Mutational analysis of a minibinder against the antidote protein HigA

The target is a HigA family addiction module antidote protein from Idiomarinaceae, or possibly one domain of it.

Target sequence: MEERLVSKLVMAHPGELFRRRYLERHNISVQDAATKLNIHRENLMHFLNGNAPVSKELASKLETLTHVSANFWISWQNDYDRQQTEKTRQQNVDA

Starting binder sequence: MLKKIFQKIKQKILAALKKSKDKEDKDRAEKIMKRLEKIMESSPPDEEEEILKDFFSLFDPDDPKPPVSFQLDHFEDILDALEKAKQ

The two are predicted to dock like this:
């Protein structure tokens, strides 16, 4: 059975990217980030933990804060969702 | 085809380095380019195109350039994942 290299690629949730590439790199607390984004801390925590998707509104706020385009955050969320759906289907077939 | 897309990625990495001039950033970028070349040499053309799309996902010509550290982190994460998948 031939398996493509890109189908084995494990993508991180956009919240994990924001946590690692921005918050940790700049030593910014979750509370400070929530204040800068103008969202409740609990909602930010859900995003950071991979339990909430990137909305258009959140993507715009991330662009303003990080200088990474809203289109990147939305597109990465879509690619992440596609990969998670494929993983679930593959696991069910193998079982 | 693939050489042209590879040159575009090389140019974007070099452009990101113009603002930094940091030796650490230069060393990271050089390693990224060598690692990417190795992956591309051993990959089928269809997979090479998909790999390069992930590298270009940060770039929209109408948007501001993302921070250099974010770009380098993005490229390294892709390469780390691809190299792990080949193991």
């Amino acid at each position: 059975m031939e398996e493509r290299l890109v189908s084995k690629l494990v993508m991180a949730h956009p919240g994990e990217l924001f946590r690692r590439r921005y918050l940790e790199r700049h030593n910014i607390s979750v509370q400070d980030a929530a204040t800068k984004l103008n969202i409740h801390r609990e909602n930010l925590m859900h995003f950071l933990n991979g339990n909430a998707p990137v909305s258009k509104e959140l993507a715009s706020k991330l662009e303003t804060l990080t200088h990474v385009s809203a289109n990147f955050w939305i597109s990465w969320q879509n690619d992440y969702d596609r990969q998670q759906t494929e993983k679930t289907r593959q696991q069910n077939v193998d079982a | 085809m693939l050489k042209k897309i590879f040159q575009k990625i090389k140019q974007k990495i070099l452009a990101a380095l113009k603002k930094s001039k940091d030796k650490e950033d230069k060393d990271r970028a050089e390693k990224i380019m060598k690692r990417l070349e190795k992956i591309m040499e051993s990959s089928p053309p269809d997979e090479e195109e998909e790999i390069l799309k992930d590298f270009f996902s940060l770039f929209d010509p109408d948007d501001p350039k993302p921070p250099v550290s974010f770009q380098l982190d993005h490229f390294e994460d892709i390469l780390d994942a691809l190299e792990k998948a080949k193991q």

All structures, and all judgments of whether a mutation strengthens or weakens binding, are computed rather than measured.

The first design, E47M+S69P, ranks far lower than the starting binder. Originally, binder E47 in helix 3 lies against target R4, L5 and V6 and hydrogen bonds to the backbone of L5 and V6, while binder S69 in helix 4 rests on target R25. Methionine cannot reproduce those bonds, and proline may distort the helix. The variant cannot be placed reliably on the target, so both explanations remain inferences.

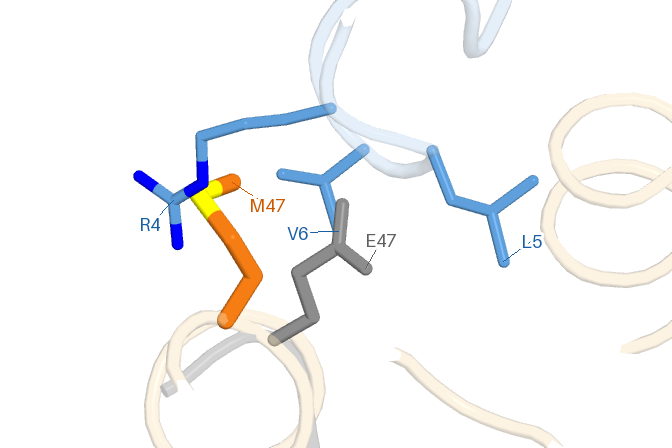
E47M laid onto the earlier pose beside target R4, L5 and V6, with the old side chain gray, the new one orange and target residues blue. The close-ups each come from a single predicted structure, whose polar contacts are dashed; the text follows the consensus of the predictions, so the two can differ.

With D54R+L58Y, predicted affinity increases. Both mutations lie in helix 3. Binder D54 sat near the like charge of target D79, whereas arginine forms a salt bridge with it, despite approaching target R82. Binder L58 reached only target F72; the larger tyrosine also covers S75 and W76 and hydrogen bonds to D79 and the S75 backbone. Better charge matching and broader packing plausibly both contribute, and this becomes the working design.

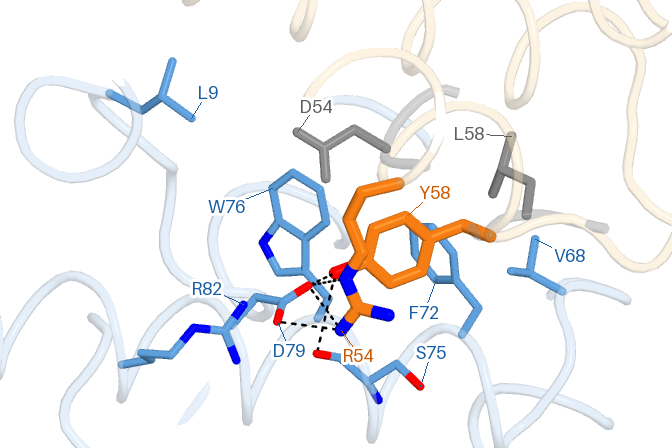
L58Y and D54R with target F72, S75, W76, D79 and R82.

K8E+P61G+K65E is predicted to impair binding and is set aside. Binder position 8, in helix 1, and loop position 61 make no lasting target contact, and position 65 only grazes target H67 with either charge. Elsewhere, binder E47 trades its backbone hydrogen bonds for a salt bridge with target R4, so the effect may be indirect.

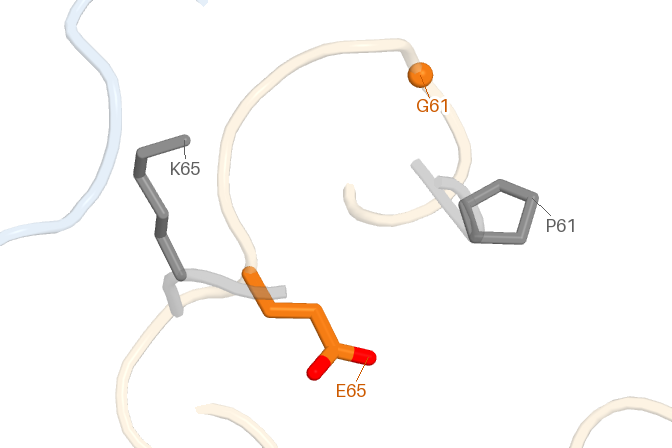
K65E and P61G, with the old binder laid onto the new pose and no target residue near enough to draw.

The calculation disfavors I51E+F55L. In helix 3 of the working design, I51 lies against target L5 and V6, and F55 against target L9, M11 and W76. The pose shifts, leaving the glutamate at target S7 and the leucine at target V10. A charge and a smaller side chain probably fit this nonpolar surface less well.

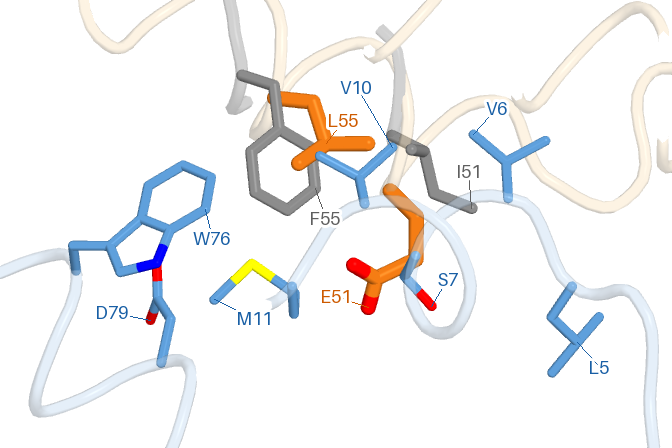
F55L and I51E with target L5, V6, S7, V10, M11 and W76.

Predicted affinity decreases sharply with S69G+I78V, both in helix 4. Binder S69 loses only a marginal contact with target R25, and neither residue at position 78 engages the target consistently. The contacts do not explain so large an effect, although both replacements are generally poorer helix formers.

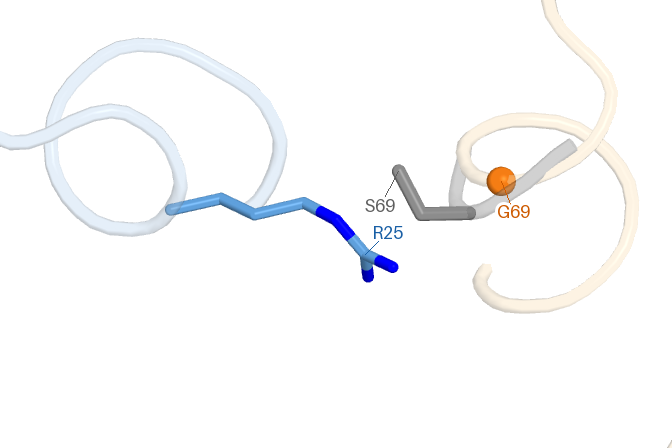
S69G beside target R25.

F55Q+Y58Q+D63L is predicted to be very harmful, and no dependable complex is obtained. It removes the binder rings that cover target L9, M11, F72 and W76, along with the tyrosine's hydrogen bonds, whereas loop residue D63 only brushed target S69. The loss of aromatic packing is the likeliest cause, though it is not isolated.

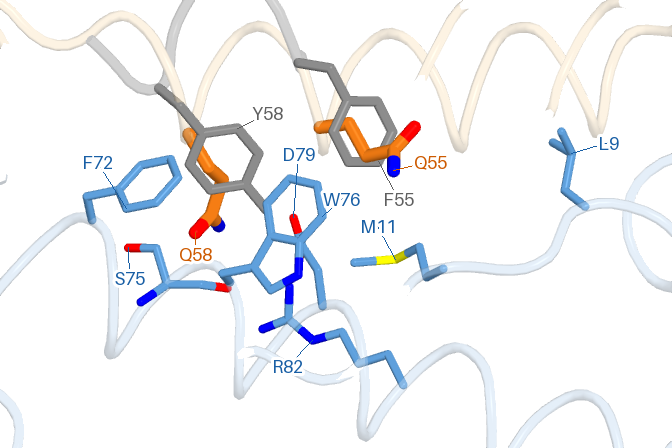
Y58Q and F55Q with target L9, M11, F72, S75, W76 and D79.

D63G+K65R+K86R ranks higher and is adopted as the working design. Binder loop positions 63 and 65 remain at the fringe of target S69 and H67, and position 86 in helix 4 loses its contact with target L5. The gains appear elsewhere: binder D60 hydrogen bonds to target S69, and binder Y58 lies against target D79. Glycine may let the loop settle differently. Binder E47 loses its backbone hydrogen bonds here, so an improvement does not require them.

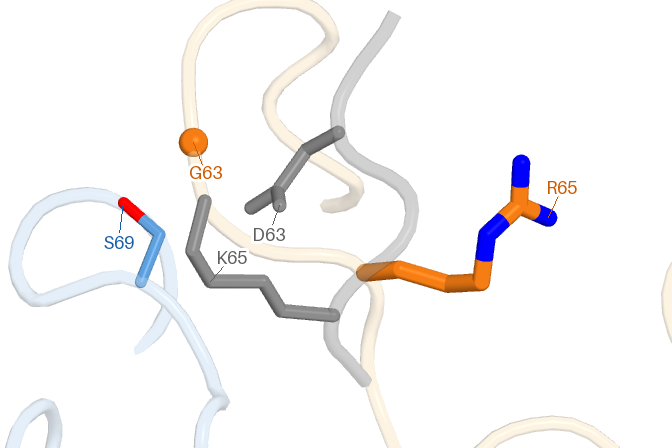
D63G and K65R near target S69, with the old binder laid onto the new pose.

E47K+Y58R is strongly disfavored by the calculation. Binder E47, by now paired with target K8, gives up that salt bridge on reversing its charge and meets target E2 instead. Arginine at binder position 58 forms a salt bridge with target D79 and retains F72 and S75, but no longer reaches W76. As with the earlier leucine and glutamine, this suggests that tyrosine's combination of ring and hydroxyl is hard to replace.

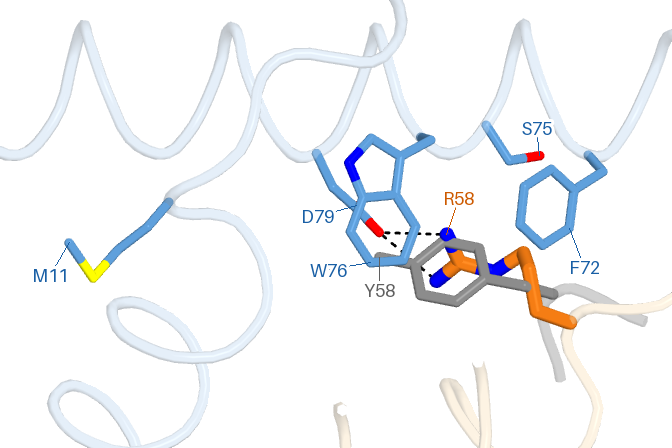
Y58R with target F72, S75, W76 and D79.

R28Q+E48I is predicted to improve binding, and both mutations are carried forward. In helix 2, binder R28 placed a positive charge near target R25. Neutral glutamine hydrogen bonds to that arginine, and binder D25 gains a salt bridge with it. In helix 3, the new I48 just reaches target L5, and neighboring E47 recovers its backbone hydrogen bonds. Relief of repulsion is a plausible explanation, although the isoleucine may share the credit.

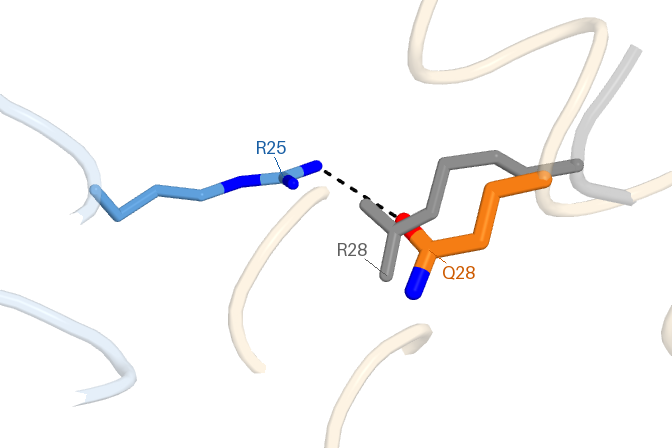
R28Q beside target R25.

A large decrease in predicted affinity follows E47D+A81G. The shorter aspartate leaves target R4, L5 and V6 for a salt bridge with target K8, and binder I51 loses target V6 and L9. Binder position 81 has only marginal contacts before and after, but glycine there may loosen helix 4.

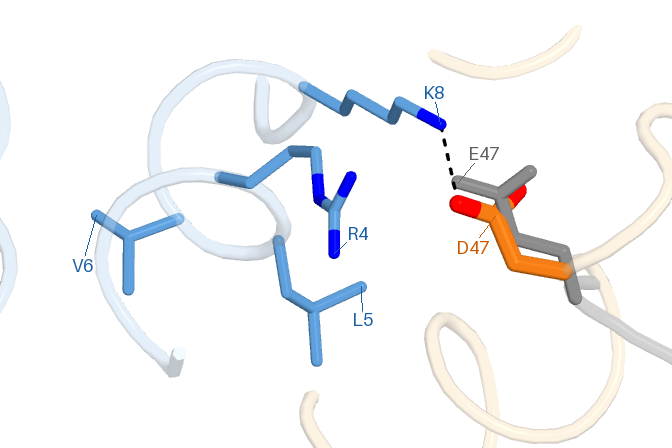
E47D with target R4, L5, V6 and K8.

G63T+P66T+A81G ranks far lower and yields no trustworthy pose. The original binder residues only skim the target: G63 at S69, P66 at H67 and V68, and A81 at L9. With so little direct contact at stake, altered conformational preferences in the loop or helix 4 may be responsible.

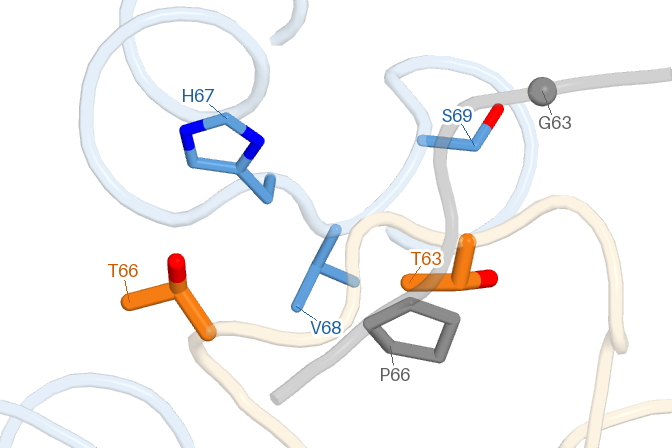
P66T and G63T laid onto the earlier pose near target H67, V68 and S69.

P61G+D62F+P66T, confined to the loop, is predicted to impair binding severely. All three positions had little or no target contact, and all gain some. Binder G61 forms a backbone hydrogen bond with target S69, F62 lies against target V68 and F72, and T66 bonds to the backbone of target H67. However, the salt bridges from binder D25 to target R25 and from binder R54 to target D79 disappear. The new contacts may come at the expense of more valuable ones.

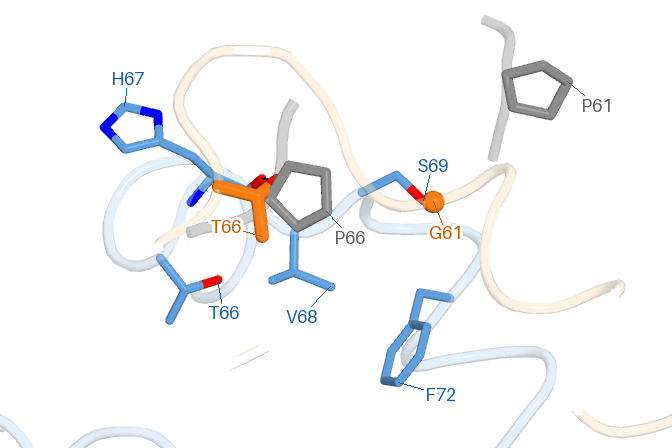
P66T and P61G with target H67, V68, S69 and F72.

The calculation also strongly disfavors P61G+A81G. Binder position 61 stays clear of the target and position 81 still grazes target L9, yet binder R54 loses its salt bridge to target D79 and binder D60 its hydrogen bond to target S69. The added flexibility of glycine could make these interactions harder to hold.

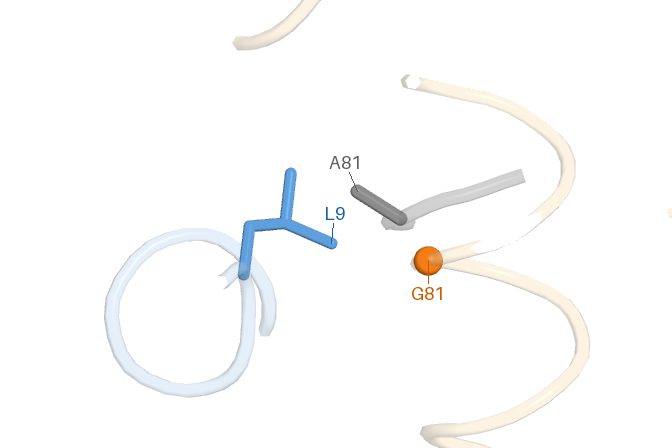
A81G beside target L9.

With P44L+E47D, the design ranks far lower. Binder loop position 44 has no stable target contact as either residue. The aspartate keeps contact with target L5 but loses the backbone hydrogen bonds made by glutamate. Binder E50, L82 and A85 also lose contacts with target R4, L5 and K8, respectively, suggesting a looser hold on this segment.

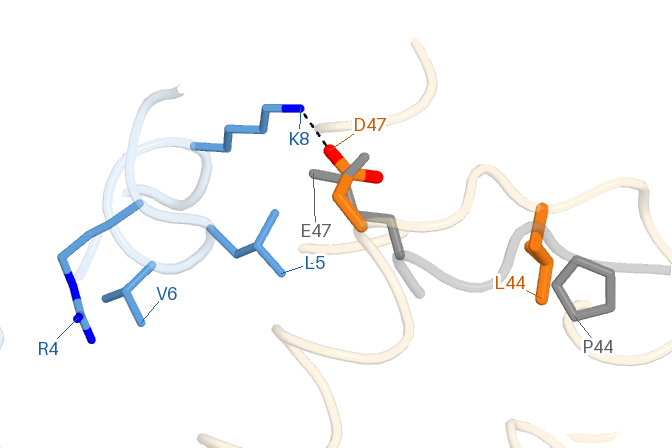
E47D and P44L with target R4, L5, V6 and K8.

E47D+D62F is predicted to be very harmful. This time binder D47 preserves the hydrogen bonds to the backbone of target L5 and V6, and F62 makes no sustained contact. Binder L82 and R86 nevertheless part from target L5. Lost hydrogen bonds therefore cannot account for every aspartate design; glutamate's greater length may matter to the surrounding packing.

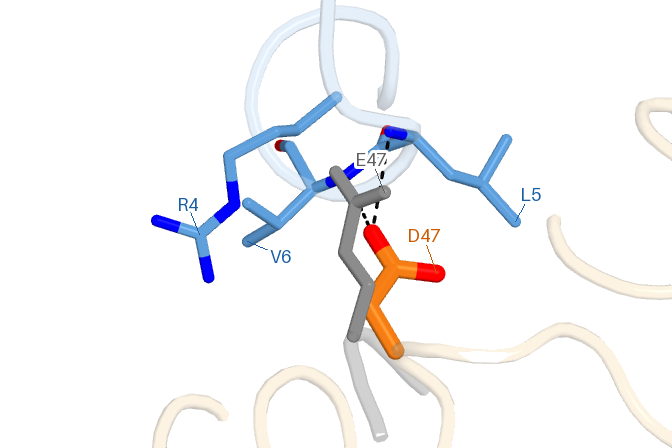
E47D with target R4, L5 and V6.

Predicted affinity decreases greatly with K8E+A85Q+R86I. Binder position 8 remains away from the interface. At the end of helix 4, binder A85 lay against target K8 and made a backbone hydrogen bond with it, whereas glutamine hardly reaches it. Isoleucine loses the contact of binder R86 with target L5, but an earlier improvement also lost contact there, which makes the bulkier residue at 85 the stronger suspect.

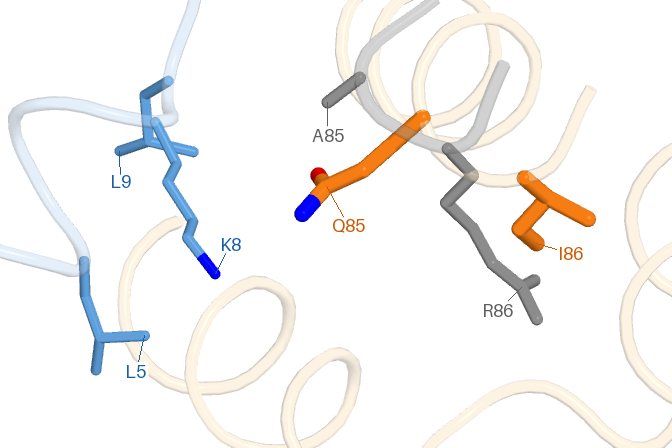
A85Q and R86I with target L5, K8 and L9.

E47D+I51E+A85Q ranks far below the working design. Binder D47 turns to target K8, and Q85 moves from that lysine to target L9. Binder E51 keeps L9 but exchanges target L5 and V6 for hydrogen bonds to target S7 and the K8 backbone. These polar contacts apparently do not compensate for the original arrangement.

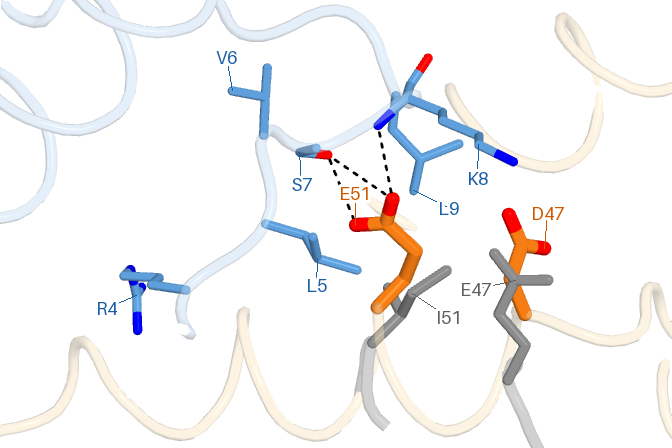
I51E and E47D with target L5, V6, S7, K8 and L9.

P61G+P66T is heavily disfavored by the calculation. Binder position 61 remains out of contact and position 66 still skims target H67 and V68, while the hydrogen bond from binder Q28 to target R25 is lost. Every design replacing either proline has ranked lower, consistent with a role in holding the loop's shape.

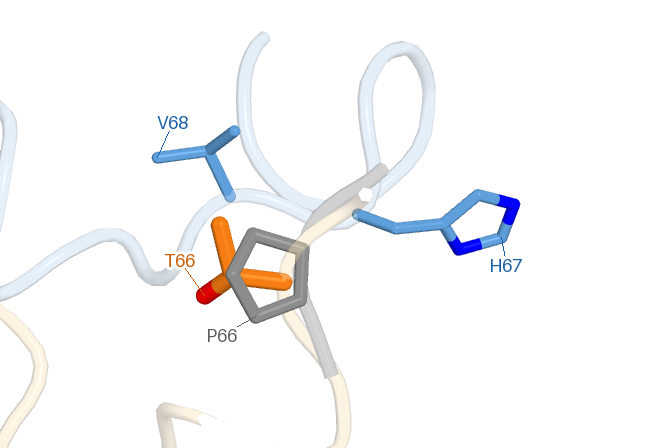
P66T near target H67 and V68.

I51E+R65E is predicted to impair binding. Binder position 51 again loses target L5 and V6, keeping only L9, and position 65 stays marginal to target H67. Binder E47 and E50 lose their polar interactions with the same stretch of target as well. All the I51E designs thus suggest that a charge suits this site poorly, although none tests it alone.

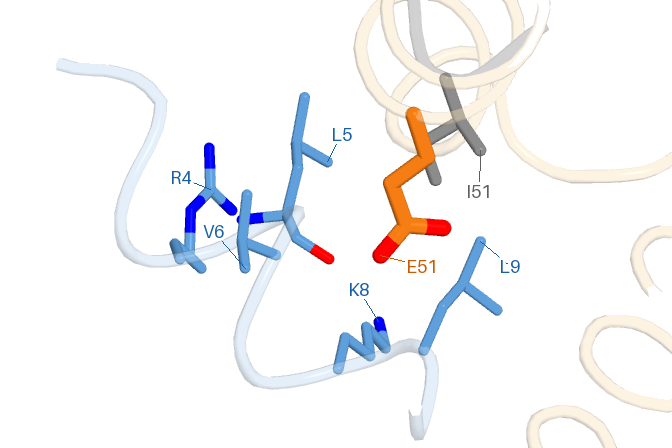
I51E with target L5, V6 and L9.

The best design overall carries R28Q+E48I+D54R+L58Y+D63G+K65R+K86R. It ranks far higher than the starting binder, and its interface is predicted with confidence.

Final binder sequence: MLKKIFQKIKQKILAALKKSKDKEDKDQAEKIMKRLEKIMESSPPDEIEEILKRFFSYFDPDGPRPPVSFQLDHFEDILDALEKARQ

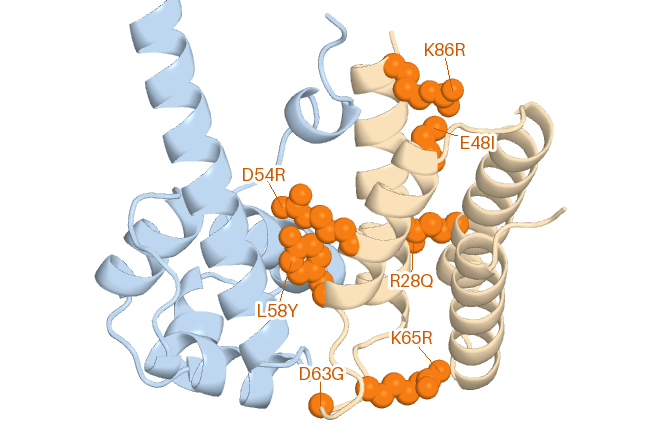
The final complex, with the target pale blue, the binder pale orange and side chains that differ from the start as orange spheres.

The predictions favor aromatic side chains against target F72 and W76: tyrosine at binder position 58, which also hydrogen bonds to target D79, and phenylalanine at 55. Binder F70 and H74 cover the same region and target R21, though neither was varied. Charges are best matched locally, with binder R54 opposite target D79, binder D25 and neutral Q28 opposite target R25, and binder D77 between target R20 and R21.

Along target residues 4 to 9, the calculations favor glutamate at binder position 47, nonpolar isoleucine at 51 and small alanine at 85, supported by E50 and L82. They disfavor shortening or replacing E47, placing a charge at 51, removing the aromatic rings, replacing the prolines at 61 and 66, and putting glycine into helix 4, although glycine is accommodated at loop position 63. Because every design changes several residues together, these preferences are inferred from combinations rather than established for single mutations.